Side-chain preferences of a minibinder against a DM2 domain-containing protein

The target was a DM2 domain-containing protein, or possibly one domain of it, with this sequence: MAKTTTKSPAKDGAKSADKSTDAAAEKPAKGKKVAAPKAEGAKPNALQQPLKPSPELAAVVGEASLPRGEVVSKVWEYIKKHELQNPENKREILADDKLKKVFGKDKCTMFEMNKHLAAHLKSA

Its site was largely helical, presenting hydrophobic side chains among basic ones, with a loop alongside. The starting design was an 83-residue minibinder: NGLSVTEQAIRLSIAIMNYIELQQQLQRARDALAAGDGGARREIRALRRQMRATLREIGRLEREFPRAVDREERAERRAAHHQ

Computed backbone of the complex, before any changes:
Amino acid sequence: MAKTTTKSPAKDGAKSADKSTDAAAEKPAKGKKVAAPKAEGAKPNALQQPLKPSPELAAVVGEASLPRGEVVSKVWEYIKKHELQNPENKREILADDKLKKVFGKDKCTMFEMNKHLAAHLKSA
Amino acid sequence: NGLSVTEQAIRLSIAIMNYIELQQQLQRARDALAAGDGGARREIRALRRQMRATLREIGRLEREFPRAVDREERAERRAAHHQ
Repeated sequence: MAKTTTKSPAKDGAKSADKSTDAAAEKPAKGKKVAAPKAEGAKPNALQQPLKPSPELAAVVGEASLPRGEVVSKVWEYIKKHELQNPENKREILADDKLKKVFGKDKCTMFEMNKHLAAHLKSA
Repeated sequence: NGLSVTEQAIRLSIAIMNYIELQQQLQRARDALAAGDGGARREIRALRRQMRATLREIGRLEREFPRAVDREERAERRAAHHQ
């Protein structure tokens, strides 16, 4: 019989609907972890671990260490900006000079590209 | 079904990289089983289930990709034809 729920309606005072706000992810995490303990086995956040790009990949995505998902996003932004998809087969990437150094060849499929990206990323 | 072609390509790429990681974990679990770690059998079964689920996701994204391309190309032609 406790019947007093004037709990109410959410009020979302969303403000500054400003676009292009970088509310995001770019945090200069402070703290230099030196010997993080290693717990082997199934890592729950393997895809969140920051990885350092090789020099070849860094020409495309920058030198900062990034999680795999961000590396993938930056590579696809580059591909789209430079129109590197084959217009007759959007699954095929036609490498420019920078991507040739990452792929080791003039073109590859999206599937092959991801194998090359994984090979060019190392634990930071 | 509202995702751009680029967003779908990113999702497909992430699923493929997950599959590559699972293959490496499966190889380590097989090596552990050969070295006498009996607990690795449960891990191998779990990894194989995850790999099958990831392959289904890859297949679904590959089927959706050409449809997304086709929709974007039609939308671009409509916008250009409008003037």

The binder's first helix lay across target V72, W76, M110, F111 and N114, while its second met the target loop at K90 and R91. All structures and binding outcomes described here were computational predictions, and none was measured. A script chose the substitutions, applying them to the best design so far, termed the template. Throughout, substituted positions belong to the binder and the residues they touch to the target.

1. The first variant combined L to Y at position 12, N to D at 18, E to R at 21 and F to N at 65. L12 had touched M110, N18 had met L47, E21 had grazed A46 and R68, and F65 had rested on K90, R91 and M110. The variant behaved in the prediction as a severely compromised binder. It could not be placed reliably, so the loss of aromatic packing at position 65 was only one possible cause.

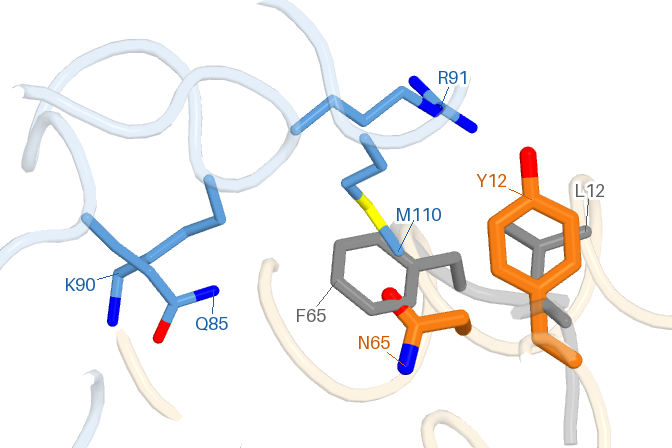
F to N at position 65 and L to Y at 12, overlaid on the template's pose near target K90, R91 and M110, with old side chains gray, new ones orange and target residues blue. Each close-up shows one of several predicted models, with close polar atoms joined by dashes; the description keeps to bonds found in a majority of the models.

2. S to H at position 13 replaced a serine that touched V72 and hydrogen-bonded to W76 and N114. The substitution was predicted to be highly detrimental to binding. No dependable complex emerged, suggesting that an imidazole ring could not fit where the small hydroxyl had bridged two partners.

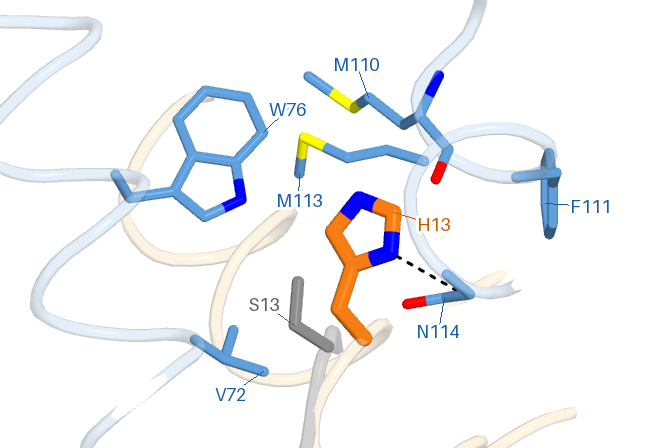
S to H at position 13, with target V72, W76 and N114.

3. I to T at position 16 and M to Y at 17 altered neighbors that had contacted F111 and N114, and R68, N114 and A118, respectively. Relative to the template, the pair was predicted to strongly disfavor complex formation. The binding geometry was uncertain; either threonine's smaller nonpolar surface or tyrosine's rigid bulk could have been responsible.

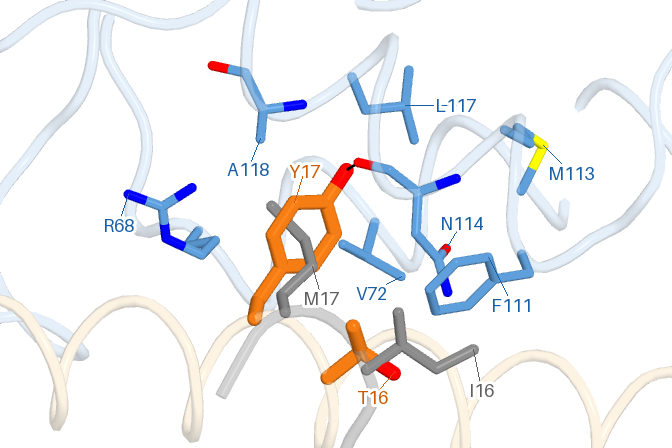
M to Y at position 17 and I to T at 16, with target R68, F111, N114 and A118.

4. I to V at position 10 accompanied F to Y at 65. I10 had lain against V72 and W76, and F65 against K90, R91 and M110. The variant was modelled as roughly equivalent to the template, which was retained. In a shifted pose, V10 touched only W76, while Y65 kept the ring's contacts and hydrogen-bonded to Q85 and the K90 backbone. Gain and loss may have cancelled.

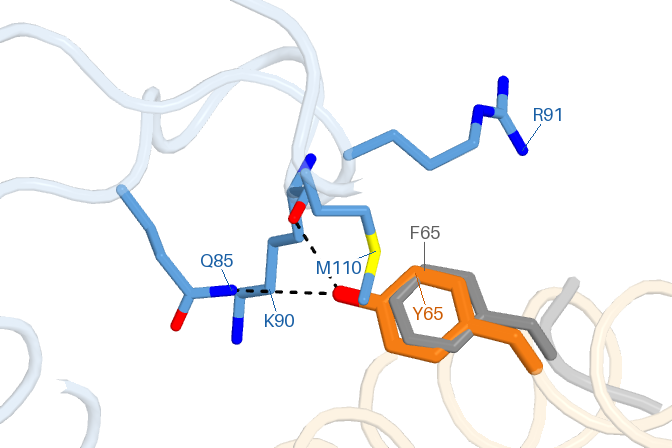
F to Y at position 65 near target Q85, K90, R91 and M110, with the template overlaid on the new pose.

5. This variant carried I to V at position 10, M to E at 17, E to R at 21 and E to H at 62. Previously, I10 had touched V72 and W76; M17 had touched R68, N114 and A118; E21 had grazed A46 and R68; and E62 had made a backbone hydrogen bond to R91. The set was predicted to be detrimental to binding. The binder moved, bringing V10 against G69, V72 and S73 and H62 against R91 and M110, while R21 found no lasting partner. E17 formed a salt bridge with R68 but left N114 and A118, perhaps a poor exchange for methionine's packing.

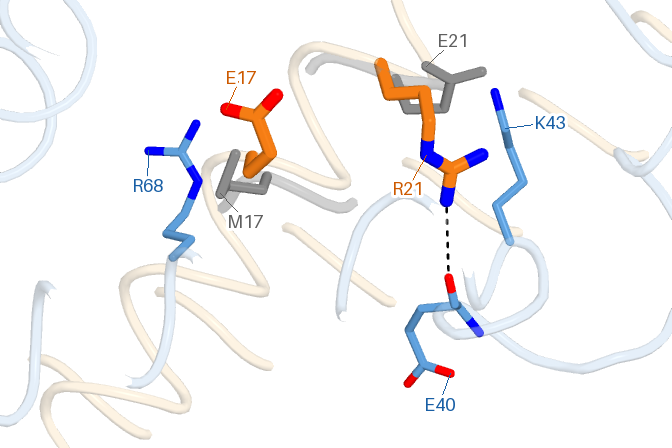
M to E at position 17 and E to R at 21 near target E40, K43 and R68, with the template overlaid on the new pose.

6. I to K at position 20 changed a residue that had leaned on K115. In the calculations, it seemed to disfavor complex formation. No reliable pose was obtained, but placing a positive charge beside the target's lysine plausibly replaced packing with repulsion.

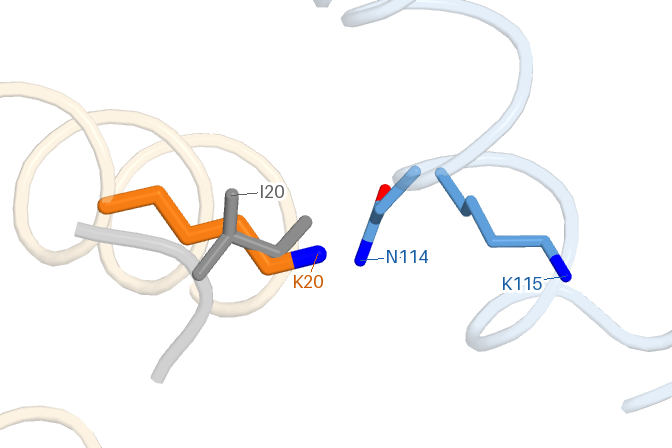
I to K at position 20, with target N114 and K115.

7. A to Y at position 9 enlarged a side chain that had sat against W76 and M110. The variant behaved computationally as a compromised binder. Its placement was unresolved, and the ring probably crowded a spot where the helix approached the target closely.

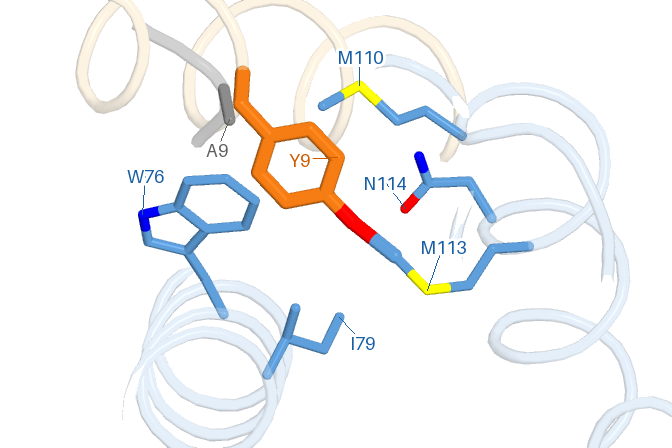
A to Y at position 9, with target W76, I79, M110 and M113.

8. I to A at position 14, M to E at 17, N to W at 18 and F to W at 65 were made together. I14 had touched G69; M17 had touched R68, N114 and A118; N18 had met L47; and F65 had covered K90, R91 and M110. The combination was predicted to be very harmful to binding. Without a trustworthy structure, lost packing could not be distinguished from added bulk.

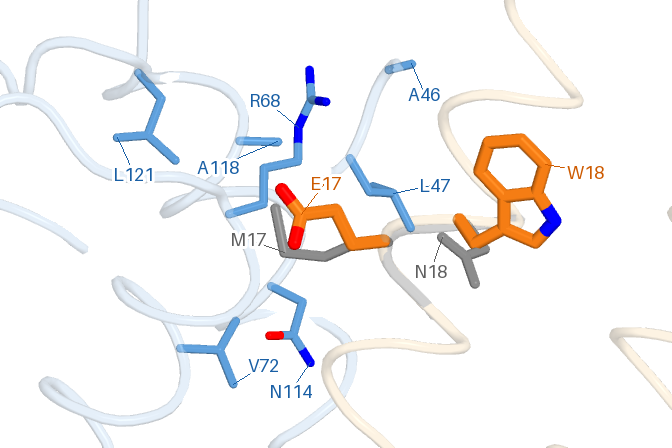
M to E at position 17 and N to W at 18, overlaid on the template's pose near target L47, R68, N114 and A118.

9. I to Y at position 10 and M to W at 17 introduced aromatics where I10 had met V72 and W76, and M17 had met R68, N114 and A118. The pair was expected to weigh heavily against complex formation. No convincing arrangement was found, possibly because one or both rings overfilled spaces suited to aliphatic chains.

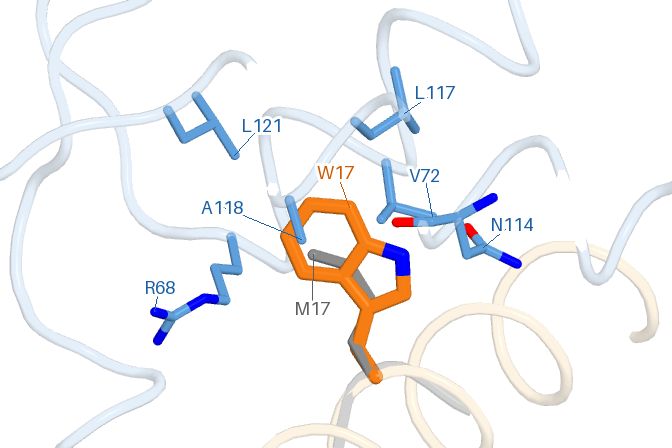
M to W at position 17, overlaid on the template's pose near target R68, V72, N114 and A118.

10. I to M at position 16 was paired with L to R at 55. I16 had contacted F111 and N114, whereas L55 had no persistent partner. The variant was modelled as an improved binder and became the template. M16 additionally reached M110, and the pose shifted so that binder M17 met target V72, binder I20 met target N114, and binder E62 formed a salt bridge with target R91. Flexible methionine may have fitted better than branched isoleucine, although an indirect effect of R55, still away from the target, could not be excluded.

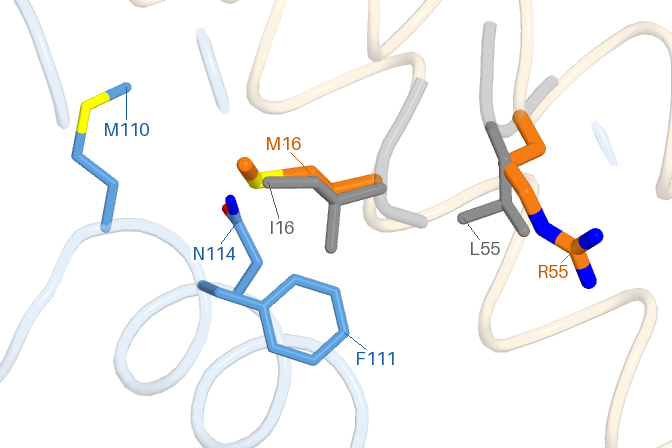
I to M at position 16 and L to R at 55, with target M110, F111 and N114.

11. A to V at position 9 and N to H at 18 changed residues that touched W76 and L47, respectively, in the new template. They were predicted to be strongly detrimental to binding. The complex could not be modelled with confidence. Crowding by valine would agree with the tyrosine result at position 9, but the histidine might also have contributed.

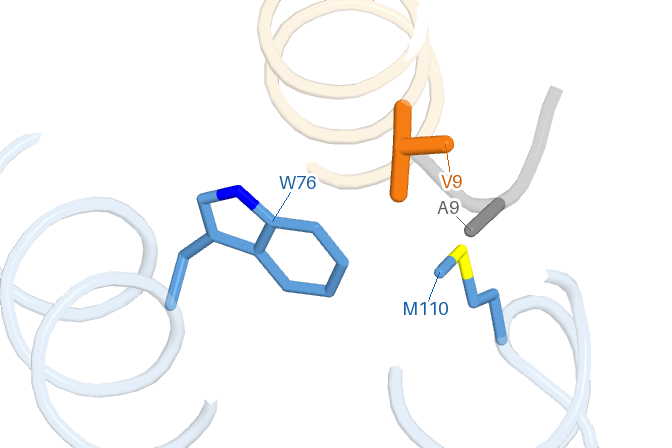
A to V at position 9, with target W76 and M110.

12. E to D at position 21 shortened a side chain that now lay against L47 and R68 and formed a salt bridge with the latter. The substitution was computed to favor complex formation and was carried forward. D21 kept only the salt bridge. A shorter chain might pay less entropy to hold that pairing, but the contacts alone did not explain the gain.

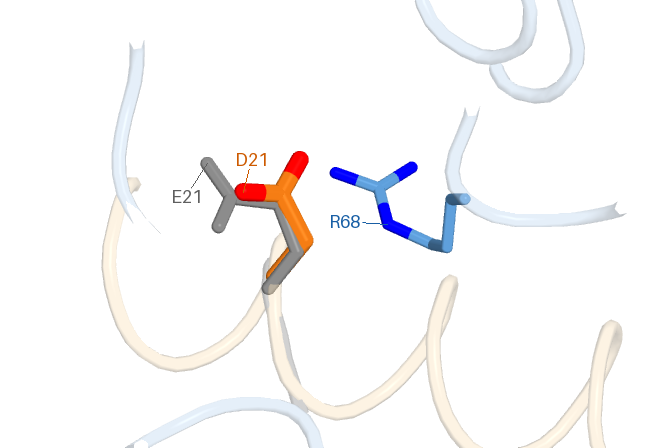
E to D at position 21 beside target R68, with the template overlaid on the new pose.

13. This variant combined L to K at position 12, I to V at 20, R to M at 45 and E to D at 62. L12 had touched M110, and I20 had touched F111, N114 and K115; E62 had only brushed R91, and R45 had no stable contact. It behaved in the model as a greatly weakened binder. No pose was well supported, though charge beside target M110 and reduced packing at position 20 were both plausible causes.

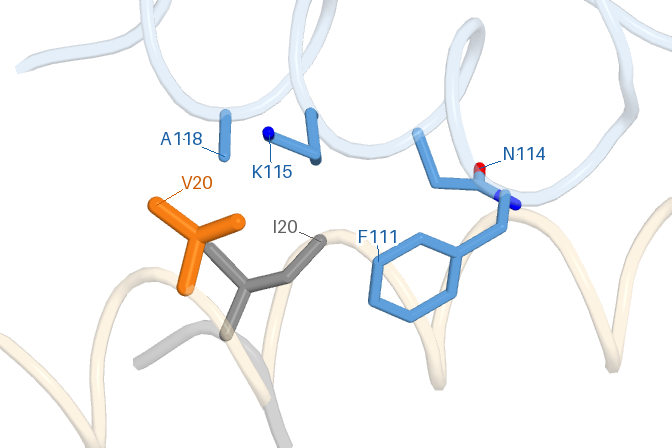
I to V at position 20, overlaid on the template's pose near target F111, N114 and K115.

14. A to F at position 9 came with M to I at 16, R to K at 45 and E to Y at 62. A9 had touched W76, M16 had met F111 and N114, E62 had brushed R91, and R45 had lacked a partner. The set was predicted to impair binding. F9 reached V72, W76, I79, M110 and M113, I16 kept methionine's partners, and Y62 engaged R91. However, the binder shifted, and its I10 packing and S13 hydrogen bond with target W76 disappeared. The phenyl ring may have won its contacts by displacing the helix.

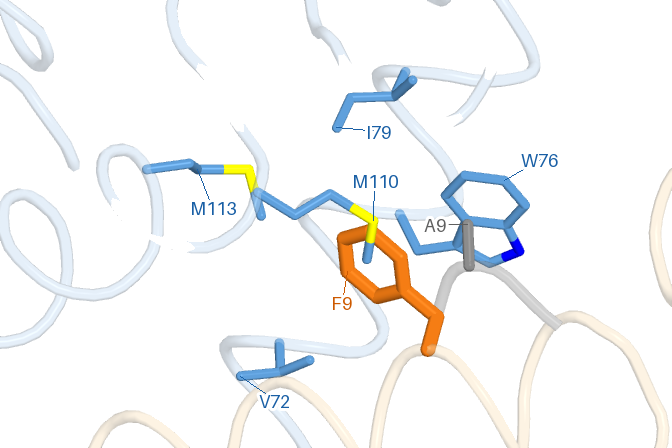
A to F at position 9, with target V72, W76, I79, M110 and M113.

15. A to G at position 9 came with A to S at 46, E to R at 57 and P to D at 66. Of the old residues, only A9 had consistently touched the target, at W76. The set was predicted to strongly favor complex formation and became the template. The G9 backbone hydrogen-bonded to W76 and D66 formed a salt bridge with R91, while S46 and R57 stayed unengaged. Binder Y19, E62 and F65 gained packing against target F111, R91 and W76, respectively, although binder I14 left target G69. Closer approach and charge pairing probably helped, but neither was isolated.

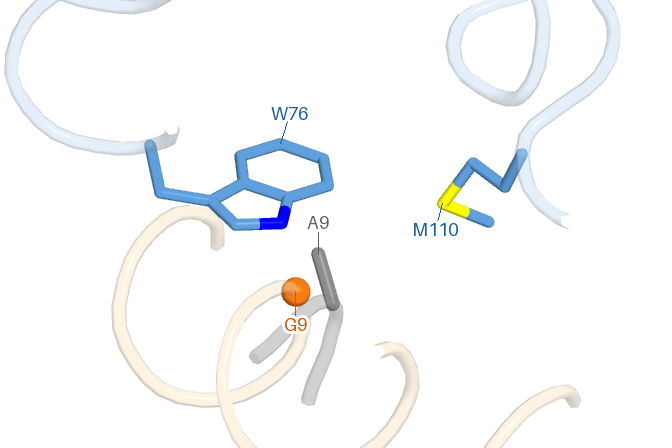
A to G at position 9, with target W76 and M110.

16. D to Y at position 66 and E to Y at 72 replaced two acids, the first paired with R91 and the second scarcely reaching K80. The variant was modelled as a much poorer binder. Y66 lay against K90 and R91 and hydrogen-bonded to R91, while Y72 made no lasting contact. Binder E62 lost its packing and salt bridge with target R91, and binder T6 left target W76. Neutral contacts apparently could not replace charge pairing at this basic loop.

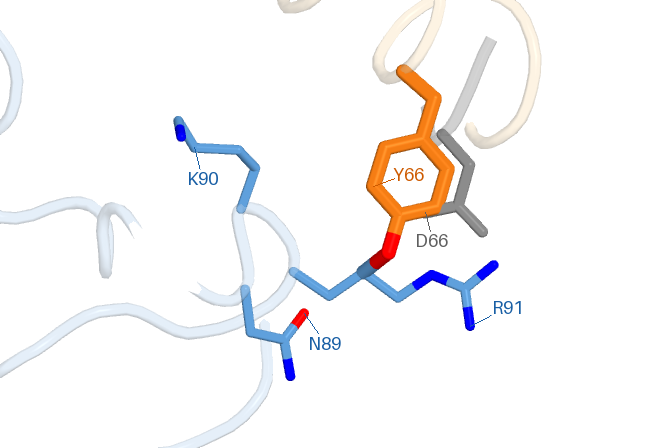
D to Y at position 66, with target N89, K90 and R91.

17. I to L at position 10 moved the branch point of a side chain that had touched V72, S73 and W76. The substitution was predicted to be detrimental to binding. L10 met G69 and V72 instead. Binder M17 gained target V72, but binder S13 lost it and binder I20 lost target N114, suggesting that side-chain shape here influenced how the whole helix sat.

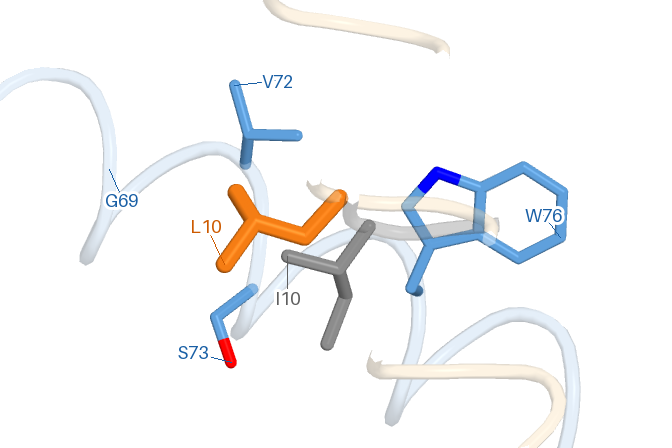
I to L at position 10, with target G69, V72, S73 and W76.

The best design overall was variant 15, predicted to bind far better than the starting design. It carried the new binder residues G9, M16, D21, S46, R55, R57 and D66: NGLSVTEQGIRLSIAMMNYIDLQQQLQRARDALAAGDGGARREIRSLRRQMRATRRRIGRLEREFDRAVDREERAERRAAHHQ

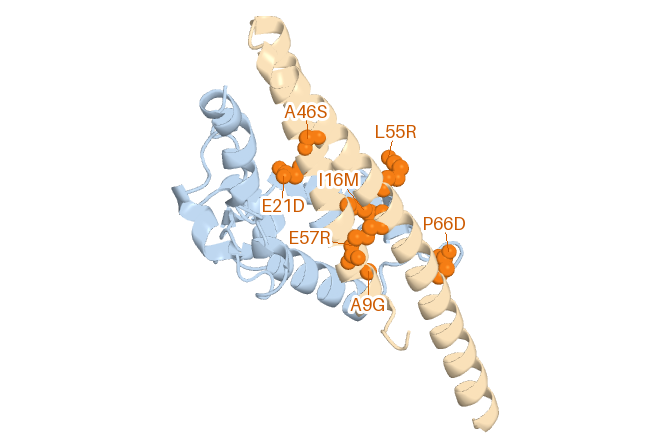
The whole final complex, with the target pale blue, the binder pale orange and side chains that differ from the start as orange spheres.

The predictions favored a first helix fitted closely against target W76 and N114, with small residues at binder positions 9 and 13: glycine, whose backbone bonded to the tryptophan, and serine, which bonded to both. Around them, the favored binder residues were aliphatic, with I10 on target V72, S73 and W76, L12 and M16 on target M110, M17 between target R68 and A118, and I20 on target F111 and K115. Aspartate was preferred to glutamate at binder position 21, although its salt bridge was not among the final contacts. On the second helix, the predictions favored an aromatic ring at position 65 and acids at 62 and 66 facing target R91. Binder positions 46, 55 and 57 made no steady contact, and their contributions remained unknown.

Single substitutions argued against bulky rings at binder positions 9 and 13, leucine at 10 and lysine at 20. Combined substitutions argued, less directly, against aromatic or acidic residues at 17 and against removing the acid at 66. Additional contacts were not in themselves an advantage in the predictions when they came at the expense of existing bonds to target W76 or R91.